# Substitutions in a nanobody against a bacterial TIM barrel protein

A lone proline, set in a loop among helical residues, marks the surface studied here. Around it lie leucines, glutamates, arginines and a lysine. The target is a bacterial xylose isomerase-like TIM barrel domain-containing protein, possibly just one domain of it, and the binder is a nanobody.

Target sequence: MRSTRELCAYAKEKGDMPICCEVFDYDIDKKALIGPAHLAARYAKTIREEFDNFGLMVDLSHIPMIHETIEESILPVKEYIIHAHMGNTVIKSPECEAYGDNHPRFGFPNSENDVPELARYLRLLLTIGFLNEKTRPIVSFEVKPWKDEWPEAVIANAKRTLNLAWELV

Starting nanobody: QVQLVESGGGLVQPGGSLRLSCAASRSISSIEYLGWYRQAPGKERESVASHYLNDLTFYADSVKGRFTISRDNAKNTVYLQMNSLKPEDTAVYYCTTLEFPDSEFSWGQGTQVTVSS

Here is the predicted structure of the unmutated complex.
Amino acid sequence: MRSTRELCAYAKEKGDMPICCEVFDYDIDKKALIGPAHLAARYAKTIREEFDNFGLMVDLSHIPMIHETIEESILPVKEYIIHAHMGNTVIKSPECEAYGDNHPRFGFPNSENDVPELARYLRLLLTIGFLNEKTRPIVSFEVKPWKDEWPEAVIANAKRTLNLAWELV
Amino acid sequence: QVQLVESGGGLVQPGGSLRLSCAASRSISSIEYLGWYRQAPGKERESVASHYLNDLTFYADSVKGRFTISRDNAKNTVYLQMNSLKPEDTAVYYCTTLEFPDSEFSWGQGTQVTVSS
Repeated sequence: MRSTRELCAYAKEKGDMPICCEVFDYDIDKKALIGPAHLAARYAKTIREEFDNFGLMVDLSHIPMIHETIEESILPVKEYIIHAHMGNTVIKSPECEAYGDNHPRFGFPNSENDVPELARYLRLLLTIGFLNEKTRPIVSFEVKPWKDEWPEAVIANAKRTLNLAWELV
Repeated sequence: QVQLVESGGGLVQPGGSLRLSCAASRSISSIEYLGWYRQAPGKERESVASHYLNDLTFYADSVKGRFTISRDNAKNTVYLQMNSLKPEDTAVYYCTTLEFPDSEFSWGQGTQVTVSS
């Protein structure tokens, strides 16, 4: 809490810059536990009472890692989201090199996220008003190649997955 | 915090139907999110159906076309109509809500659904 307030105050002094904290990031203020979405919401609410330049980043790849559904992770923090990542994770095969916070491509074997999960995520972000044509918010991929995968093929896969997911929204 | 009580579970044959009800202890007319979750033995709980105030709904792929979530604000009740039931639908079904300012989900105690010959 204290360190976040100091950063928000400093960023406002230097140009009214936003401060973004990733939901479920273990590196934020030592006094605040940002695991479950409801705790992240409480934290963000407290900061927003004093600073209007604070927000949260959500990441589709982290949601399975904390055993929440997309709704459980996004709805409690909907008023505080200022950045979103689209990605994947492997949580059911600990022996996999891409296990955990390692951002394999969508549809990676034994992974959690593909077209249906991305579509559900995007539809929810649209429903809560984060995605809209007026503000054109930042939504970024976070994926990387594994084994002998070509980086260009991984990027192409991410773009195809996004296009297909939008058809389902 | 709202109290939720599920009912309508039971034993049913494959291909059958059940209607689950979730009675809320207070008005649900202002509750933004209502959901049904299920948990089979040895598995993580999963979202089955979700309903927003503006009548937007979401369904798990495994139940889409077979299950329908609805709300009756006058009766403070959320429903899950389950048709064409399969053995893999066997689980404890939980009703849940989310409302501000708490930003926490409220859960019922669950109702057992068993699909078996």

All structures were modelled, so every effect on binding is a prediction rather than a measurement. Residues are numbered sequentially along each chain, without an antibody numbering scheme. Each candidate was made from, and compared with, the best design so far, called the template.

## Tyr52 to His, Leu98 to Phe, Phe100 to Trp

These substitutions fell in the nanobody's CDR2 (position 52) and CDR3 loops. The starting design had no reliable placement on the target, so the old residues had no assignable contacts. Predicted binding was weaker. The candidate also failed to settle, leaving no contacts to explain the decline, and was dropped.

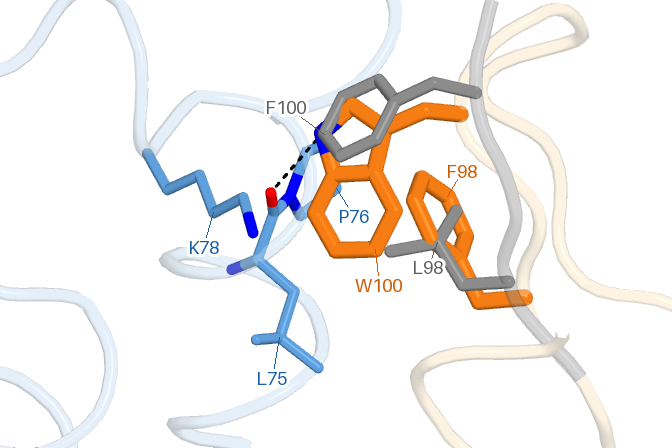
Phe100 to Trp and Leu98 to Phe, with old side chains in gray, new ones in orange and target Leu75, Pro76 and Lys78 in blue. Only one of the repeated predictions is pictured each time, with dashes for its possible hydrogen bonds; the text follows the consensus of the predictions, so the two can differ.

## Leu56 to Ala, Leu98 to Trp, Phe100 to Asp

Still on the unplaced starting design, this candidate shortened a CDR2 side chain and changed two in CDR3. The modelled interface improved, and the candidate became the template. Trp98 rested against target Leu75, Pro76 and Lys78, Ala56 grazed target Thr127, and Asp100 found no lasting partner. The broad indole plausibly anchored the loop on nonpolar surface, though its share was not isolated.

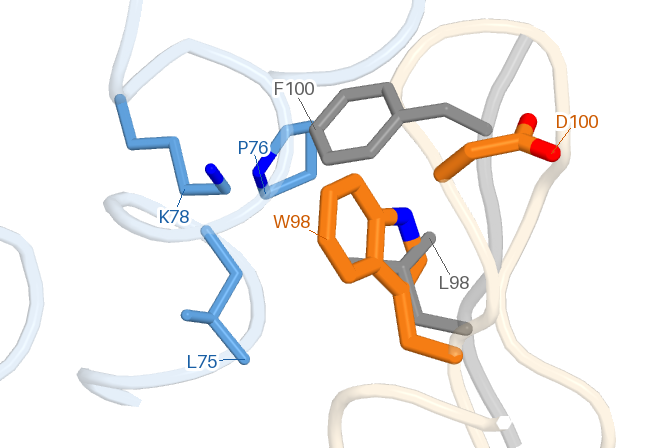
Leu98 to Trp and Phe100 to Asp, with target Leu75, Pro76 and Lys78.

## Tyr52 to Ala, Tyr59 to Gln, Asp102 to Trp

In CDR2, Tyr52 had lain against target Leu75, Leu124 and Thr127, while Tyr59 had no stable contact. Asp102 in CDR3 had formed a salt bridge with target Lys45. Predicted binding was much weaker, and the template stood. The candidate had no reliable placement, perhaps because alanine could not fill the space left by the Tyr52 ring.

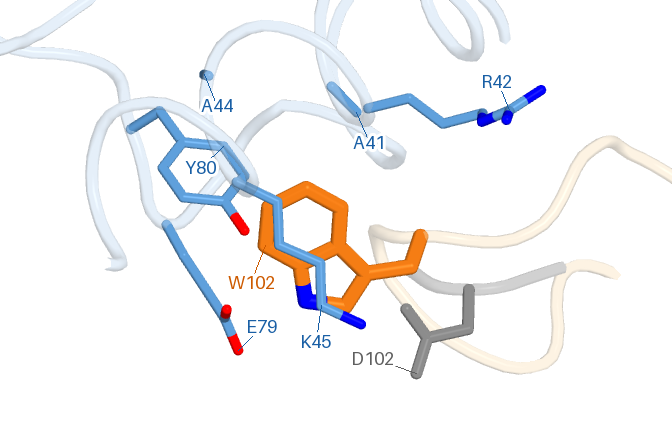
Asp102 to Trp, overlaid on the template's pose, with target residues including Ala41, Lys45 and Tyr80.

## Asp55 to Gly, Ser103 to Asn, Glu104 to Arg

Neither Asp55 in CDR2 nor Ser103 in CDR3 had held a contact, but Glu104 had packed and hydrogen-bonded with target His38. By the model, this candidate was more likely to bind, and it replaced the template.

Asn103 now lay against target Pro76, while Gly55 and Arg104 held no contact. Nanobody Asp102 lost target Lys45, Tyr37 and Phe105 lost target Glu71, and Asp100 came close to the like charge of target Glu79. With so much lost, the contacts do not readily explain the gain.

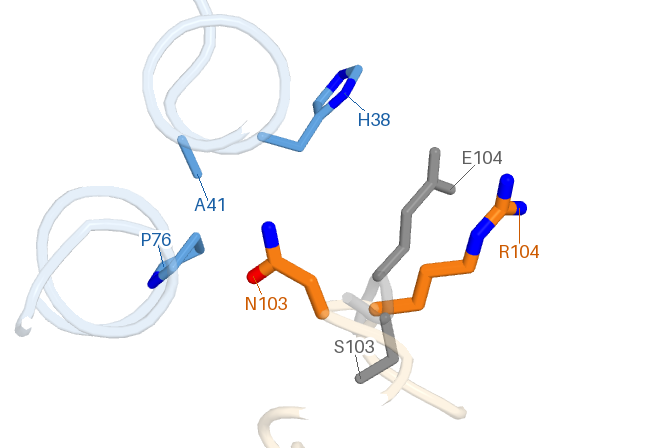
Ser103 to Asn and Glu104 to Arg, with target His38, Ala41 and Pro76.

## Tyr33 to Glu, Phe58 to Leu, Phe105 to Leu

Tyr33 in CDR1 had covered target Glu71 and Leu75. Phe58 in CDR2 had met target Arg123 and Leu124, and Phe105 in CDR3 had spanned target Glu72, Leu75 and Pro76. The modelled interface deteriorated sharply, and the candidate was discarded. No dependable pose remained. Removing the rings probably cost packing, and Glu33 may have been repelled by target Glu71.

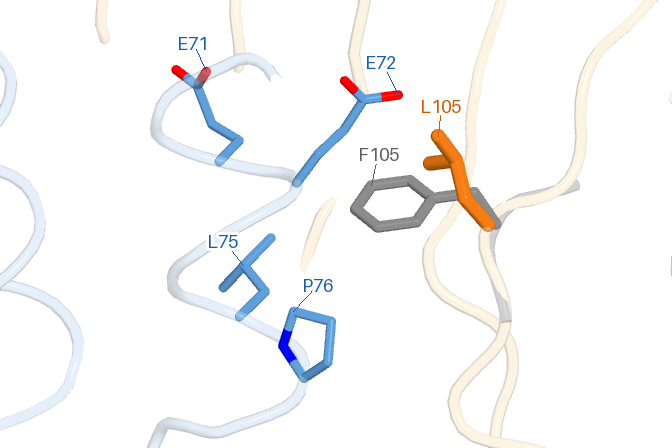
Phe105 to Leu, overlaid on the template's pose, with target Glu71, Glu72, Leu75 and Pro76.

## Glu32 to Leu

Glu32 in CDR1 had formed a salt bridge with target Lys78. Predicted binding was stronger, and this single substitution was carried forward.

Leu32 packed against the same lysine. Nanobody Tyr52 traded target Leu75 and Thr127 for Glu71 and Arg123, gaining a hydrogen bond to the glutamate, while Phe58 left target Leu124. Lysine has a long hydrocarbon stem beneath its charge, and covering it may have been worth more than an ion pair competing with water. The shift around Tyr52 could also have helped.

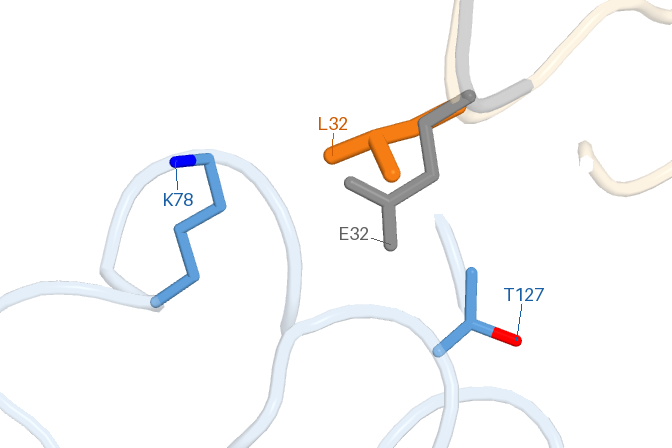
Glu32 to Leu, with the old binder overlaid on the new pose, and target Lys78 and Thr127.

## Phe58 to Ile, Asp100 to Glu, Phe105 to Asn

In the template, Phe58 leaned on target Arg120, Asp100 formed a salt bridge with target Lys78, and Phe105 covered target Glu72, Leu75 and Pro76. The model rated this candidate far less likely to bind, so it was set aside. It could not be placed with confidence. Since Glu100 preserved the charge, the missing rings were the likelier cause.

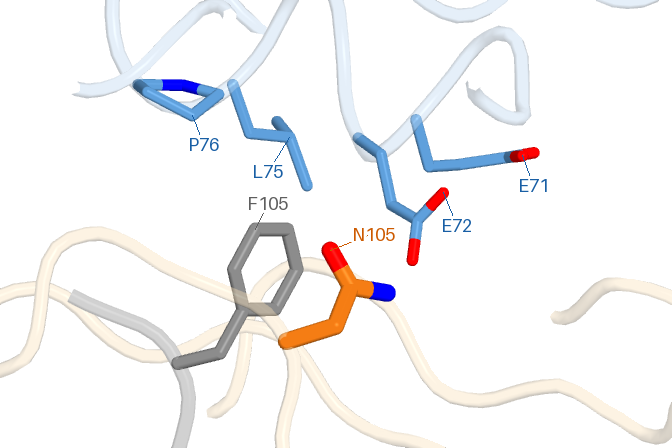
Phe105 to Asn, with target Glu71, Glu72, Leu75 and Pro76.

## Tyr33 to Ile, Asn103 to Glu, Phe105 to Lys

Tyr33 and Phe105 had flanked target Leu75, and Asn103 had brushed target Glu79. Predicted binding was greatly reduced, leaving the template in place. Again no clear pose emerged. Lysine was probably a poor cover for the leucine and proline, isoleucine lacked tyrosine's flat face, and Glu103 risked repulsion from target Glu79.

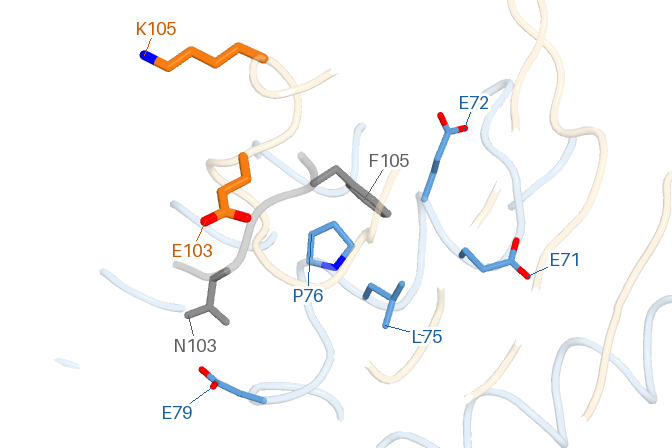
Phe105 to Lys and Asn103 to Glu, overlaid on the template's pose, with target Glu71, Glu72, Leu75, Pro76 and Glu79.

## Ser29 to Ala, Asn54 to Gly, Pro101 to Asp

Ser29 in CDR1 and Pro101 in CDR3 had no lasting contacts, and Asn54 in CDR2 had only skimmed target Thr127. Predicted binding was improved, making this the new template.

None of the new residues held onto the target. However, nanobody Asn103 gained a hydrogen bond to the backbone of target Pro76, while Trp98 lost target Lys78. The benefit was presumably indirect, perhaps through more flexible loops.

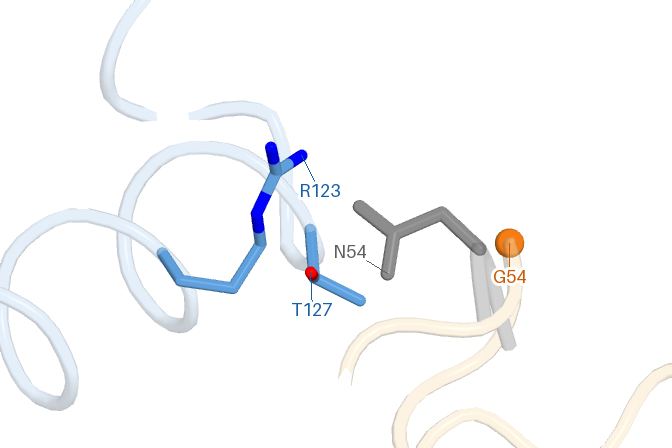
Asn54 to Gly, with target Arg123 and Thr127.

## Ser50 to Thr, Leu53 to Val, Phe58 to Val

Within CDR2, Ser50 had hydrogen-bonded to target Glu71 and Arg120, Leu53 had grazed target Thr127, and Phe58 had covered target Ala119, Arg120 and Arg123. The modelled interface deteriorated greatly, and the template was kept.

Thr50 only brushed the serine's partners, Val53 held no contact, and Val58 reached only Arg120. Threonine's extra methyl may have misaligned its hydroxyl, and valine was probably too small to span the helix face.

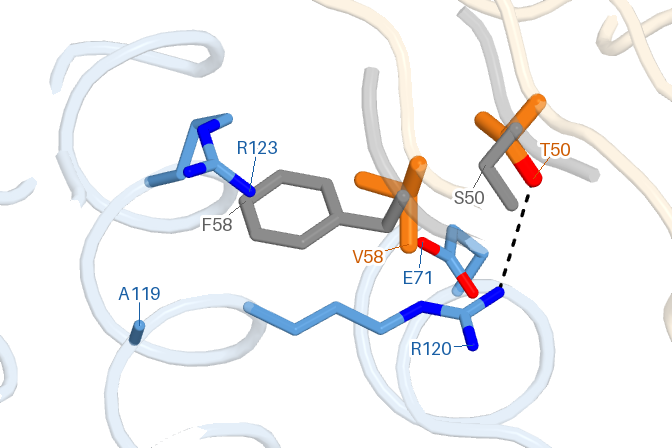
Phe58 to Val and Ser50 to Thr, with target Glu71, Ala119, Arg120 and Arg123.

## Leu32 to Ile, Ser50 to Asn, Ala56 to Leu

Leu32 had rested on target Lys78 and Ala56 on target Arg123, while Ser50 linked target Glu71 and Arg120. Predicted binding fell steeply, and the candidate was rejected.

Ile32 added target Leu75 and Leu56 added target Val169. Nanobody Tyr52 also reached target Thr127, and the Thr57 backbone bonded to target Arg123. But Asn50 bonded only to Glu71, Phe58 lost Ala119 and Arg123, and Tyr37 lost target Glu72. Larger side chains in CDR2 may have displaced more valuable contacts than they created.

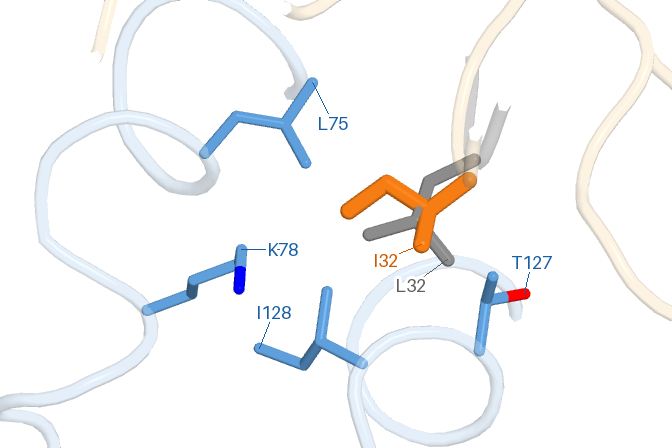
Leu32 to Ile, with target Leu75, Lys78, Thr127 and Ile128.

## Leu32 to Ile, Trp98 to Tyr, Asp100 to Phe

Leu32 and Asp100 had shared target Lys78, through packing and a salt bridge respectively, and Trp98 had covered target Leu75 and Pro76. Predicted binding was essentially unchanged, so the template stayed.

Ile32 and Tyr98 kept their predecessors' partners, and Phe100 packed against Leu75 and Lys78. Nanobody Asn103 lost its hydrogen bond to target Pro76, and Phe105 slipped off that residue. The new packing may have offset these losses and the missing salt bridge.

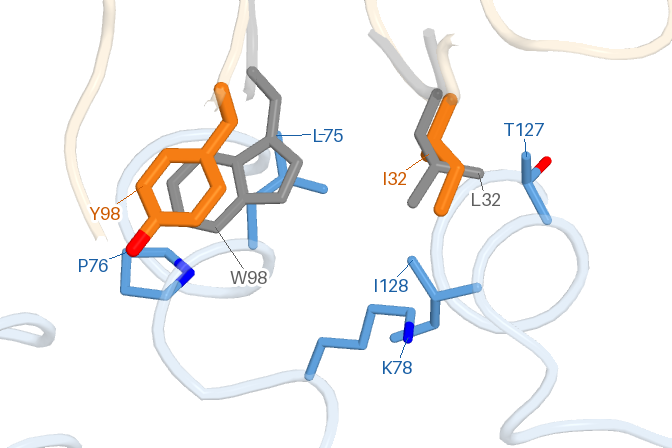
Leu32 to Ile and Trp98 to Tyr, with target residues including Leu75, Pro76 and Lys78.

## Ser50 to Gly, Ala56 to Pro, Phe58 to Ile

These CDR2 residues had together engaged target Glu71, Ala119, Arg120 and Arg123. By the model, the candidate was much less likely to bind, and it was not kept.

Gly50 made no contact, Pro56 stayed on Arg123, and Ile58 held the arginines but missed Ala119. Nanobody Tyr52 gained target Thr127, while Phe105 lost target Pro76. Glycine's failure suggests that position 50 needed a hydroxyl as well as small size, although the other substitutions could have been responsible.

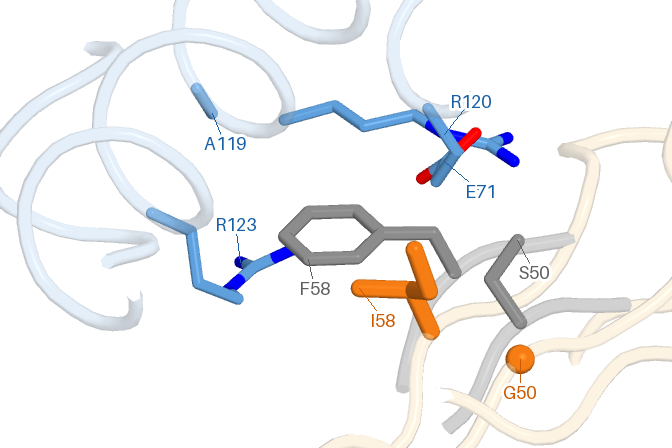
Phe58 to Ile and Ser50 to Gly, with target Glu71, Ala119, Arg120 and Arg123.

## Glu99 to Asp, Asp102 to Glu, Arg104 to Glu

None of these CDR3 residues had a stable partner on the target. Predicted binding stayed about level, and the template was retained.

The replacements were equally unengaged, which probably explains why even a charge reversal was tolerated. Elsewhere, nanobody Tyr37 gained a hydrogen bond to target Glu72 and Trp98 regained target Lys78, while Ser50 and Asn103 lost their bonds to target Glu71 and Pro76, respectively.

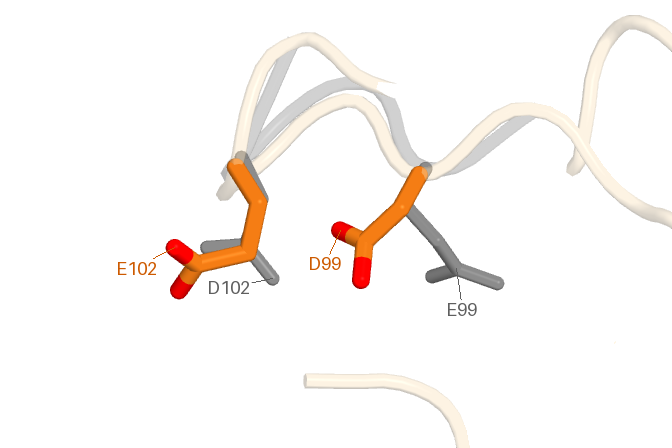
Glu99 to Asp and Asp102 to Glu, with no target residue near enough to draw.

## Leu53 to Ile, Ala56 to Val, Phe58 to Val

Leu53 had lightly touched target Thr127, Ala56 had met target Arg123, and Phe58 had spanned target Ala119, Arg120 and Arg123. Predicted binding was far weaker, and the template held.

Ile53 and Val56 kept the old contacts, but Val58 missed Ala119, and nanobody Ser50 lost its bond to target Arg120. A branched aliphatic group apparently could not match a flat ring against the arginines, though position 58 was never changed alone.

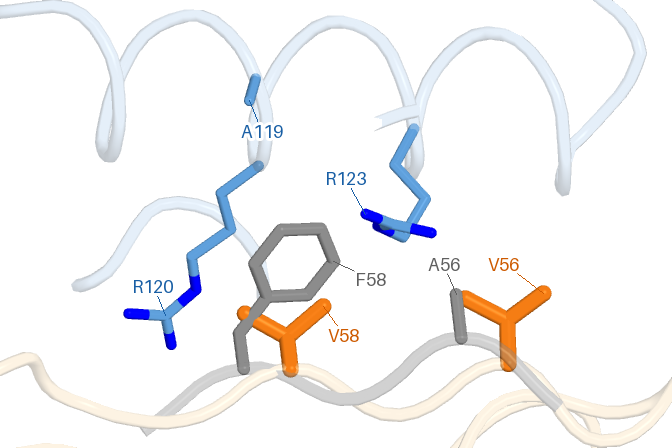
Phe58 to Val and Ala56 to Val, with target Ala119, Arg120 and Arg123.

## Leu32 to Pro, Ser50 to Leu, Tyr52 to Val

Leu32 had packed against target Lys78, and Ser50 had bonded to target Glu71 and Arg120. Tyr52 had also bonded to Glu71, while packing against it and target Arg123 and Leu124. The modelled interface deteriorated severely, and the candidate was dropped. No reliable pose survived. Losing the hydroxyls that served Glu71 was a likely cause, and proline may have distorted CDR1.

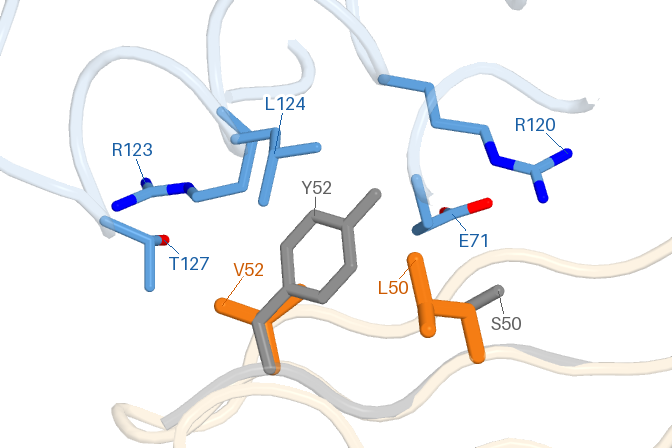
Tyr52 to Val and Ser50 to Leu, overlaid on the template's pose, with target Glu71, Arg120, Arg123, Leu124 and Thr127.

## The resulting design

The best design overall was the template completed by Ser29 to Ala, Asn54 to Gly and Pro101 to Asp. It also carried Glu32 to Leu, Asp55 to Gly, Leu56 to Ala, Leu98 to Trp, Phe100 to Asp, Ser103 to Asn and Glu104 to Arg. Its predicted binding was far stronger than the starting design's, with a confidently modelled interface.

Final nanobody: QVQLVESGGGLVQPGGSLRLSCAASRSIASILYLGWYRQAPGKERESVASHYLGGATFYADSVKGRFTISRDNAKNTVYLQMNSLKPEDTAVYYCTTWEDDDNRFSWGQGTQVTVSS

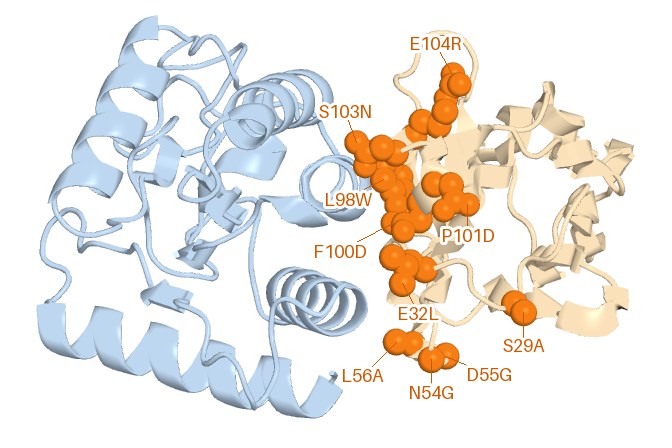
The final complex, with the target in pale blue, the nanobody in pale orange and side chains that differ from the start as orange spheres.

## What this target wants from a binder

The predictions favor aromatic rings around target Leu75 and Pro76, supplied by nanobody Tyr33, Phe105 and Trp98, with tyrosine tolerated at 98. They also favor Phe58 across target Ala119, Arg120 and Arg123, beside a small Ala56.

Target Glu71 was best served by the hydroxyls of nanobody Ser50 and Tyr52, with the serine also reaching target Arg120. Target Lys78 suited a nonpolar leucine or isoleucine at position 32, alongside either Asp100 or a packing phenylalanine. Nanobody Asn103 bonded to the backbone of target Pro76. In the framework, Tyr37 engaged target Thr69 and Glu72, Arg45 paired with target Glu72, and Ser47 bonded to target Arg120, though none of these was varied.

The predictions argue against replacing the rings at nanobody positions 33, 52, 58 and 105, changing Ser50 or enlarging Ala56. Those warnings come from grouped substitutions, so individual blame is uncertain. Positions 99, 102 and 104, which held no contact in the final model, appeared more forgiving of exchanges among charged side chains.